Student: The target is a DUF695 domain-containing protein from Cytophagales: MNLERYPIKASADFQEFKFISIGPKGEIKKMVRFTEMPVADSVLRIYNLAFGDYSEEKENLIDDLIVSDNKDPQRILATVAEAVITFTNKRPGAFVFAQGNTPARARYYAMGVAANLPELEKMFDIWGTLDGNGWELFQRNRRYEALLAKRR

The starting binder is a nanobody: EVQLVESGGGVVQPGGSLRLSCAASGFLSMFIVVYWYRQAAGIERELIASIFLDGSTNYVDSVKGRFTISRDNSENTMYLQMNSLRAEDTGLYYCASLELDVGSPGEGTLYWGQGTLVTVSS

This is the structural model for those sequences.
């Protein structure tokens, strides 16, 4: 990764990654959580990526509907990409599914992939999908609703 | 509306070949993984082959080397080429696909076709 990122703290099972965004709005606690999705194939592994703000008072529930902005989107997205790389380092062949709950969130994820694409392409096959259309290989300047990445 | 339609079943002699097709319409996201299952009389439905979005495949041992799953990206169609057919391959063959619920992450539903009958007999 060429972009500056925040330090991350991974859970013991490497399925939750926490970091703190620091900027004009102070310290904002962020979490990336991976949850295995149900599939029939014993070889195929697909994980949902959830990302957003969290607090210990809410039992570490992720608030993925609110975009809190310390004017650090590139640093946050590079940090999320590092979490995905770290998670999949122990899970070759795993798929990571990411969906924006809003159009702004979906665009945010696509921008993060585009900004990091030269390095991510070395480790992942990446697809996007639009409004009920099929999955295509990731292209810049497309308004994907969801993304799918497979760790090679 | 998710729709899977199998075709290509029929009667064939032992040692023969058949090519099954699975045409998909509706949610194209169902092409993330496509499965072929078969069901012989009195037996539970058995997963026999899968093909993933990246083109990688998996087979159970009983069909490995004889069956080949493939896809045609231009027509949203998947195939099962069955060679060296045996009497024990007789059964109802289903394609199935996993739909990821874009509105409810973490959930998925298998959708099934109606099945196409393969009979291997002398």
């Amino acid at each position: 990764m060429n972009l500056e990122r925040y330090p991350i703290k991974a859970s013991a099972d490497f399925q939750e990654f926490k970091f703190i965004s620091i900027g004009p709005k102070g310290e904002i606690k962020k979490m990336v959580r991976f949850t295995e999705m149900p599939v029939a194939d014993s070889v195929l592994r697909i994980y949902n990526l959830a990302f957003g703000d969290y607090s210990e008072e809410k039992e570490n529930l992720i608030d993925d509907l609110i975009v809190s902005d310390n004017k650090d989107p590139q640093r946050i997205l590079a940090t999320v990409a590092e979490a995905v790389i770290t998670f999949t380092n122990k899970r070759p062949g795993a798929f990571v599914f990411a969906q924006g709950n809003t159009p702004a969130r979906a665009r945010y994820y696509a921008m993060g992939v585009a900004a990091n694409l030269p390095e991510l392409e070395k480790m992942f096959d990446i697809w996007g999908t639009l409004d009920g259309n099929g999955w295509e290989l990731f292209q810049r300047n497309r308004r994907y609703e969801a993304l799918l990445a497979k760790r090679r | 509306e998710v729709q899977l339609v199998e075709s290509g079943g029929g009667v064939v002699q032992p040692g023969g070949s058949l090519r099954l097709s699975c045409a998909a319409s509706g949610f194209l996201s169902m092409f993330i993984v496509v499965y072929w299952y078969r069901q012989a009389a009195g037996i539970e439905r058995e997963l026999i082959a899968s093909i993933f979005l990246d083109g990688s495949t998996n087979y159970v041992d009983s069909v490995k080397g004889r069956f080949t799953i493939s896809r045609d990206n231009s027509e949203n169609t998947m195939y099962l080429q069955m060679n060296s057919l045996r009497a024990e391959d007789t059964g109802l063959y289903y394609c199935a696909s996993l739909e990821l619920d874009v509105g409810s992450p973490g959930e998925g539903t298998l959708y099934w076709g109606q099945g196409t009958l393969v009979t291997v007999s002398s």

Where do they meet?

Tutor: On target strands bearing Phe95, Phe97, Trp127, Leu148 and Lys150, flanked by loops bearing Met37, Leu44 and Trp135. Every structure and outcome here is computed, not measured. Numbering is sequential along each chain, without an antibody scheme. Mutated residues are the binder's, and the partners they touch are the target's.

Student: The first step is p.Tyr35Val + p.Phe52Lys + p.Asp54Trp. Tyr35 in CDR1 hydrogen-bonds to Asp41. In CDR2, Phe52 touches Asp41 and Leu44, and Asp54 salt-bridges Lys150. What happens?

Tutor: It greatly underperforms the start in silico, with no reliable pose. Losing the salt bridge while placing lysine near target Lys150 may contribute.

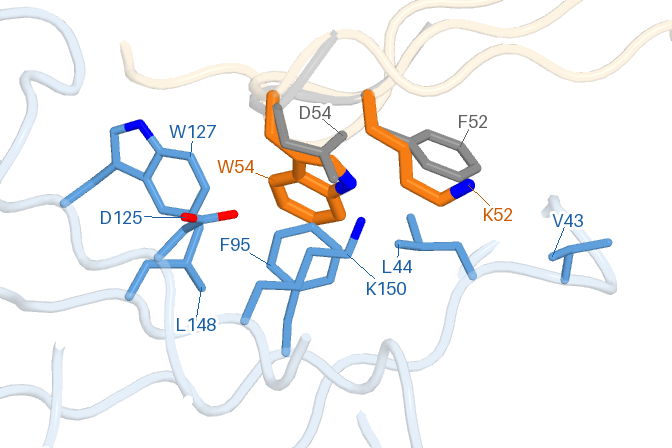
Mutations p.Asp54Trp + p.Phe52Lys near target Trp127 and Lys150, overlaid on the earlier pose, with old side chains gray, new ones orange and target residues blue. Only one of the repeated predictions is pictured each time, with dashes for its possible hydrogen bonds; the text counts only contacts that most of the models share.

Student: And p.Tyr35Ile + p.Leu98Phe? Tyr35 meets Ala40 and Asp41, and Leu98 in CDR3 meets Val39.

Tutor: It is computed to be about neutral, so the start stays. The pose shifts, Ile35 lacks a steady partner, and Phe98 adds Leu44 and Ile46. Gains and losses may cancel.

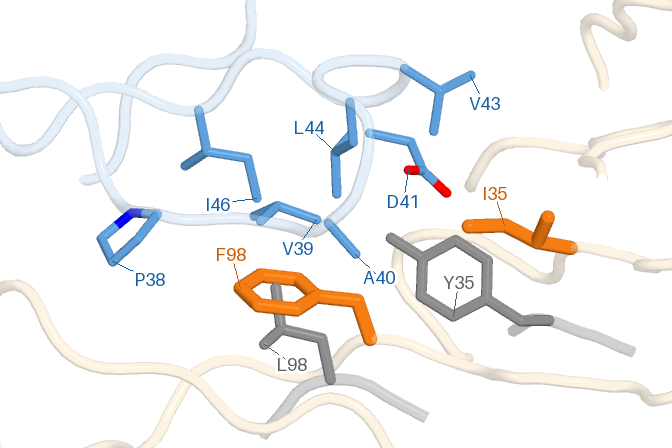
Mutations p.Leu98Phe + p.Tyr35Ile near target Val39, Asp41 and Leu44.

Student: What about p.Phe52Glu + p.Pro105Gly? Phe52 lies against Asp41 and Leu44, while Pro105 in CDR3 grazes Asn48.

Tutor: This outperforms the start in silico and becomes the best design so far. In a shifted pose, Glu52 salt-bridges Lys150, and binder Ser56 hydrogen-bonds to that lysine. Charge pairing probably helps, though neither mutation is isolated.

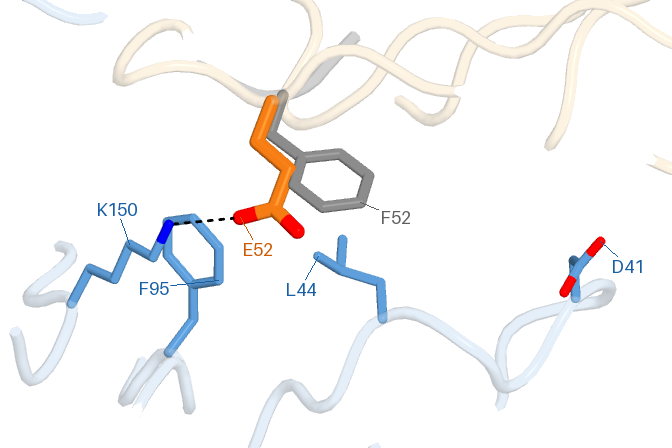
Mutation p.Phe52Glu near target Leu44 and Lys150.

Student: Building on that, p.Val33Ala + p.Leu100Pro? Val33 in CDR1 touches Leu44, and Leu100 in CDR3 touches Met37, Ile46 and Phe97.

Tutor: The pair is computed to be unfavorable. Ala33 keeps Leu44, but Pro100 loses Ile46, suggesting that smaller side chains cover this hydrophobic patch poorly.

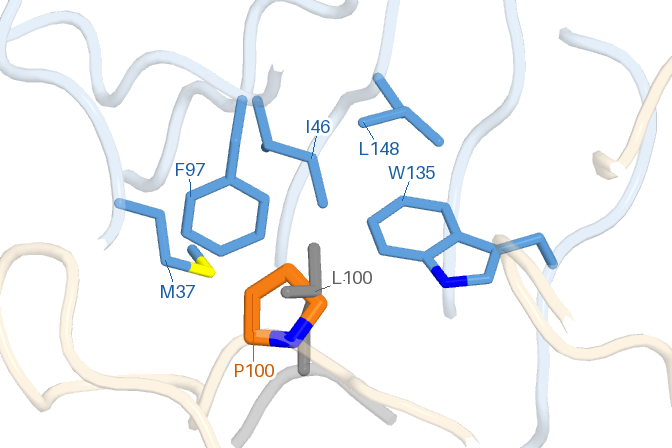
Mutation p.Leu100Pro near target Met37, Ile46 and Phe97.

Student: How does p.Glu52Phe + p.Val102Ile fare? Glu52 pairs with Lys150, and Val102 in CDR3 contacts Gln99 and Ala146.

Tutor: It underperforms in silico. Ile102 rests against Phe97 and Gln99, but target Lys150 loses its bonds to binder positions 52 and 56, a likely cost.

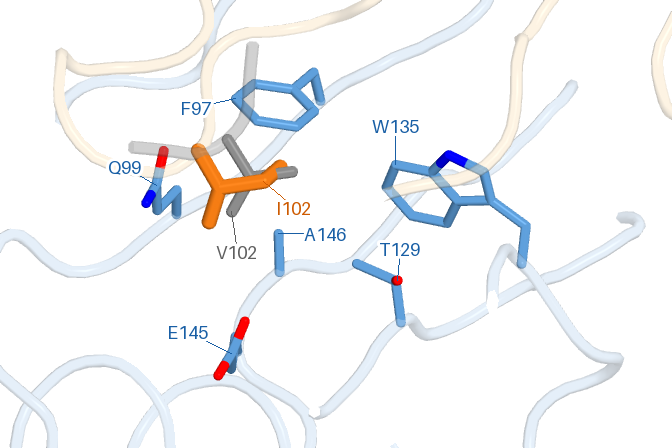
Mutation p.Val102Ile near target Phe97, Gln99 and Ala146.

Student: And p.Ser56Trp + p.Leu98Met? Ser56 in CDR2 hydrogen-bonds to Lys150, and Leu98 touches Val39.

Tutor: The computed effect is unfavorable. Met98 adds Leu44, but Trp56 only brushes Lys150. The lost hydrogen bond may outweigh the added packing.

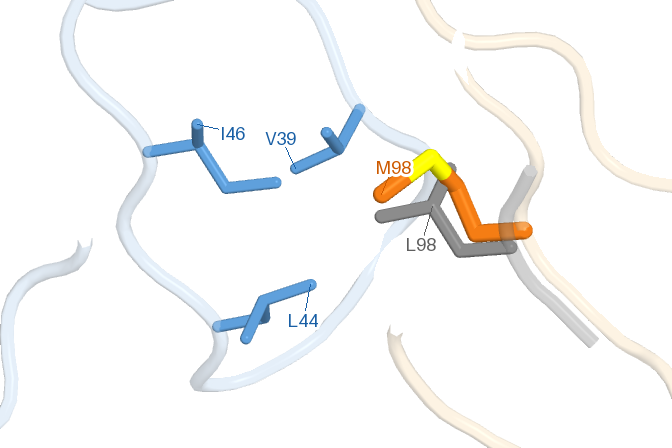
Mutation p.Leu98Met near target Val39 and Leu44.

Student: What of p.Leu98Met + p.Gly106Leu? Leu98 again starts on Val39, while Gly106 in CDR3 skims Met37, Phe97 and Gln99.

Tutor: In silico, it underperforms by a wide margin. Met98 adds Ile46 and Leu106 reaches Asn48, so the contacts don't explain the drop.

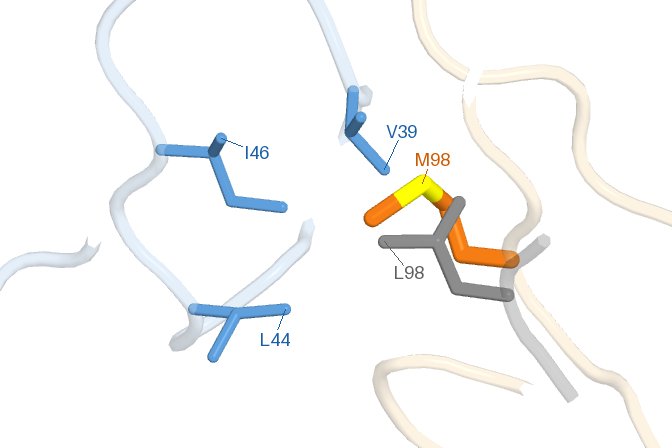
Mutation p.Leu98Met near target Val39 and Ile46.

Student: Then p.Ile32Ser + p.Tyr35Leu? Ile32 in CDR1 nestles among Leu44, Phe95, Trp135 and Leu148, and Tyr35 now grazes Val43 and Leu44.

Tutor: This is computed to be strongly unfavorable, and the pose is uncertain. Serine is probably too small and polar for that hydrophobic cluster, though Leu35 may share the blame.

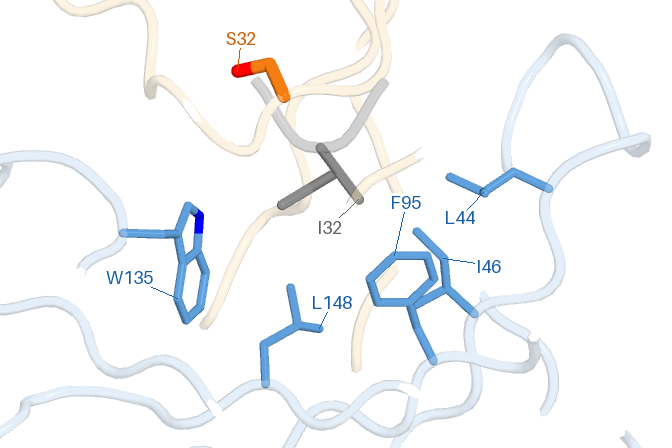
Mutation p.Ile32Ser overlaid on the earlier pose, near target Phe95 and Leu148.

Student: How about p.Tyr35Lys + p.Gly106Ile? Both old residues make only light contact, Tyr35 around Leu44 and Gly106 around Phe97.

Tutor: It underperforms heavily in silico. Without a dependable pose, unwelcome charge at 35 or bulk at 106 is only a guess.

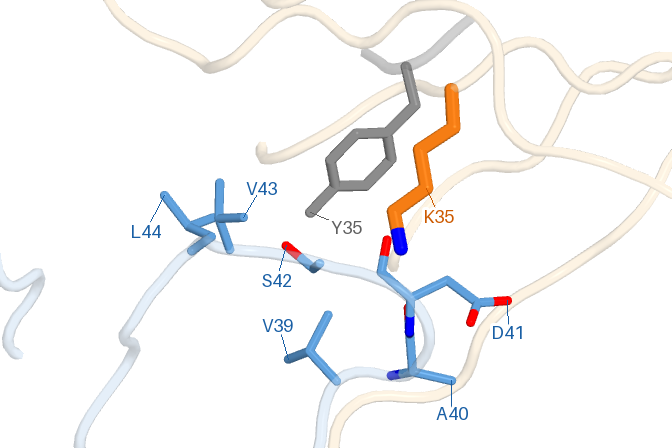
Mutation p.Tyr35Lys near target Asp41, Val43 and Leu44.

Student: And p.Ser29Asn + p.Leu53Tyr? Ser29 in CDR1 shares a backbone hydrogen bond with Trp135, and Leu53 in CDR2 leans on Trp127 and Trp135.

Tutor: That step is computed to be very unfavorable, leaving the binder's placement unclear. Tyrosine may be too large beside those tryptophans.

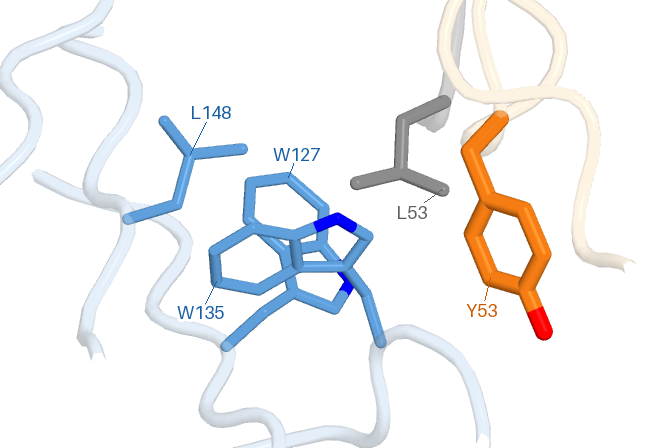
Mutation p.Leu53Tyr overlaid on the earlier pose, near target Trp127 and Trp135.

Student: What does p.Leu100Pro + p.Glu107Lys do? Leu100 covers Met37, Ile46 and Phe97, and Glu107 in CDR3 brushes Met37.

Tutor: It greatly underperforms in silico. Pro100 again loses Ile46, and Lys107 remains peripheral. Proline may distort the loop, but contacts don't explain so large a drop.

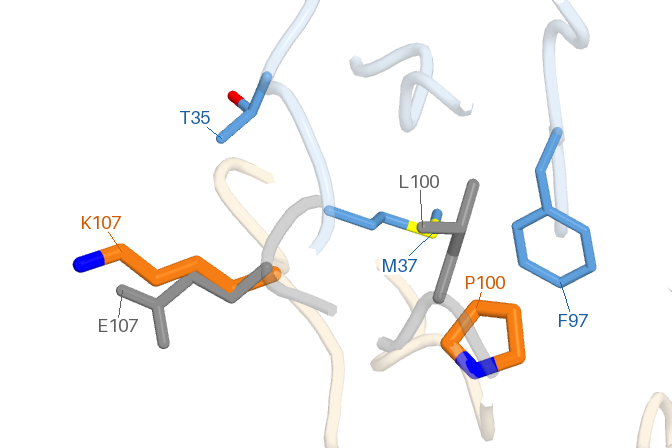
Mutations p.Leu100Pro + p.Glu107Lys near target Met37 and Phe97, with the old binder overlaid on the new pose.

Student: Next, p.Ile32Leu + p.Leu98Met + p.Gly106Tyr? Ile32 sits in its hydrophobic cluster, Leu98 on Val39, and Gly106 lightly against Phe97.

Tutor: Together they are computed to be highly unfavorable. Met98 and Tyr106 gain contacts, but Leu32 keeps only Leu44. Side-chain shape may therefore matter at 32.

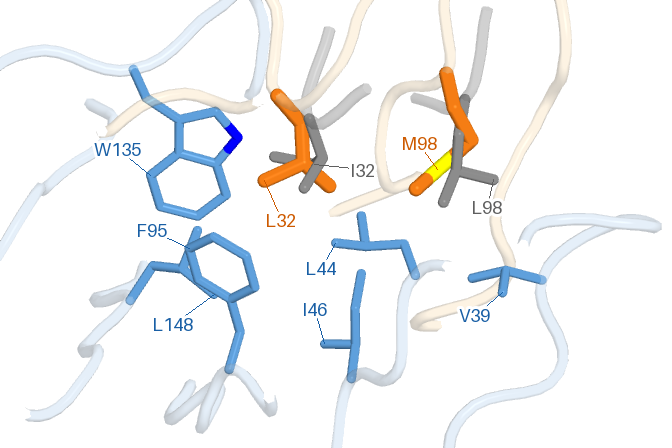
Mutations p.Ile32Leu + p.Leu98Met near target Val39, Leu44 and Phe95.

Student: And p.Leu53Tyr + p.Gly108Glu? Leu53 meets both tryptophans, and Gly108 in CDR3 grazes Pro38.

Tutor: It underperforms sharply in silico, with no trustworthy pose. Tyr53 is again a suspect, although it never appears alone.

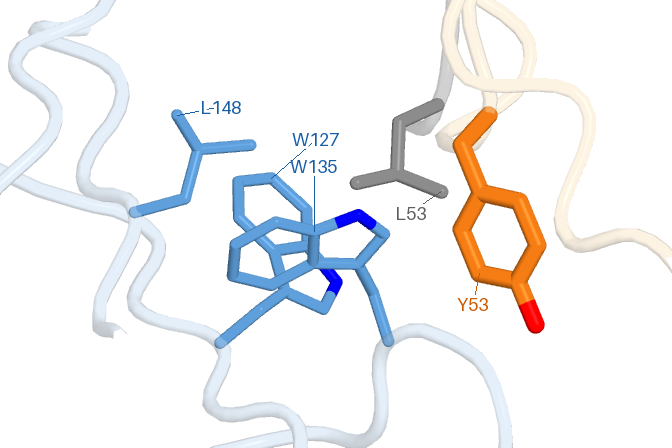
Mutation p.Leu53Tyr overlaid on the earlier pose, beside target Trp127, Trp135 and Leu148.

Student: What about p.Met30Gln + p.Glu99Lys? Met30 in CDR1 touches Gly134, while Glu99 in CDR3 has no consistent partner.

Tutor: In silico, this greatly outperforms the best design so far and replaces it. Gln30 rests against Asn133, Lys99 hydrogen-bonds to it, and binder Val102 gains Gly132. Polar partners seem to suit this target loop, though the credit can't be divided.

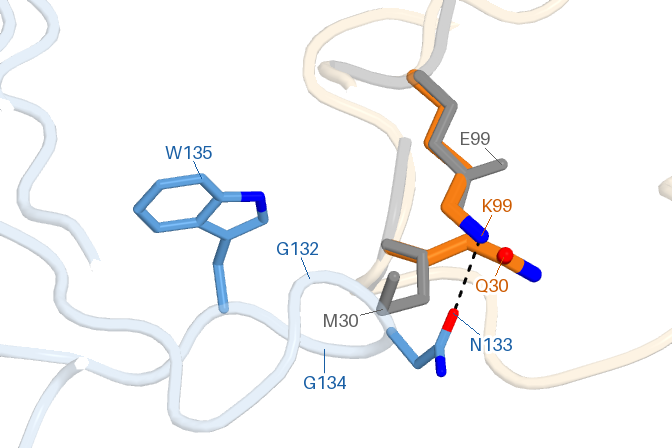
Mutations p.Met30Gln + p.Glu99Lys near target Asn133 and Gly134.

Student: From there, p.Ile32Val + p.Gly106Pro + p.Gly108Ser? Ile32 contacts Phe95, Trp135 and Leu148, and both glycines skim the surface around Met37.

Tutor: The trio is computed to be favorable and is kept. Val32 retains Phe95 and Leu148, Pro106 meets Asn48, and Ser108 stays peripheral. Binder Ser104 gains a backbone hydrogen bond to Gln99. Valine preserves isoleucine's beta branching and proline may steady CDR3, so either could contribute.

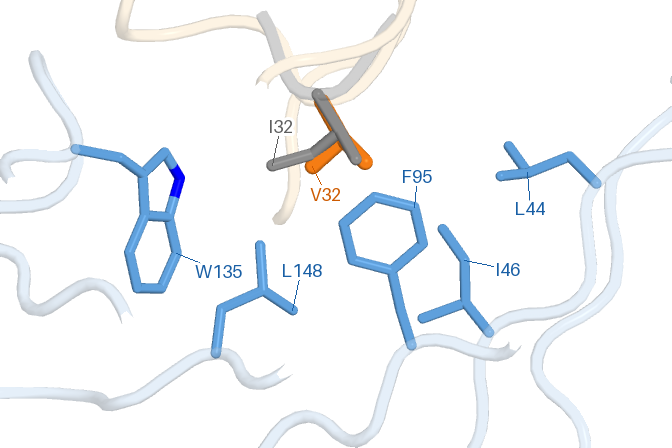
Mutation p.Ile32Val near target Phe95, Trp135 and Leu148.

Student: Which design is best overall?

Tutor: The one carrying p.Met30Gln + p.Ile32Val + p.Phe52Glu + p.Glu99Lys + p.Pro105Gly + p.Gly106Pro + p.Gly108Ser, which far outperforms the start in silico: EVQLVESGGGVVQPGGSLRLSCAASGFLSQFVVVYWYRQAAGIERELIASIELDGSTNYVDSVKGRFTISRDNSENTMYLQMNSLRAEDTGLYYCASLKLDVGSGPESTLYWGQGTLVTVSS

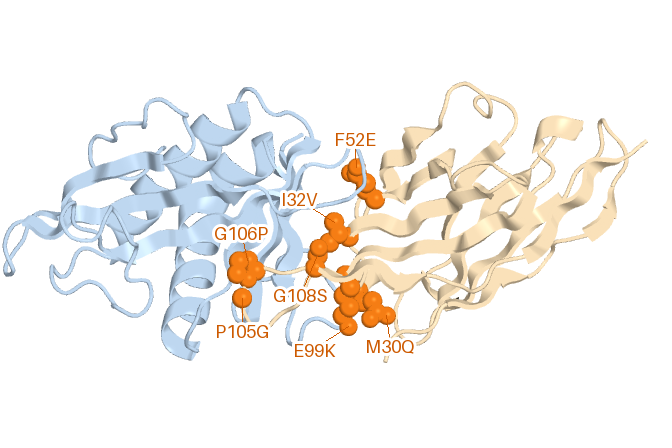
The final complex, with the target pale blue, the binder pale orange and mutated side chains as orange spheres.

Student: So what does this target want from a binder?

Tutor: The predictions favor a hydrophobic center with polar edges. In the center, that means beta-branched Val or Ile at binder position 32 against target Phe95 and Leu148, binder Leu53 against the two tryptophans, and binder Leu100 across target Met37, Ile46 and Phe97. At the edges, binder Glu52, Asp54 and Ser56 surround target Lys150, and binder Gln30 and Lys99 meet target Asn133. Binder Tyr35 hydrogen-bonds to target Asp41, and the binder backbone to target Trp135 and Gln99.

They disfavor designs with Ser or Leu at 32, proline at 100, aromatics at 53, 54 or 56, or large side chains at 106, even when contacts are added. Because the mutations come in groups, each single-position preference remains an inference.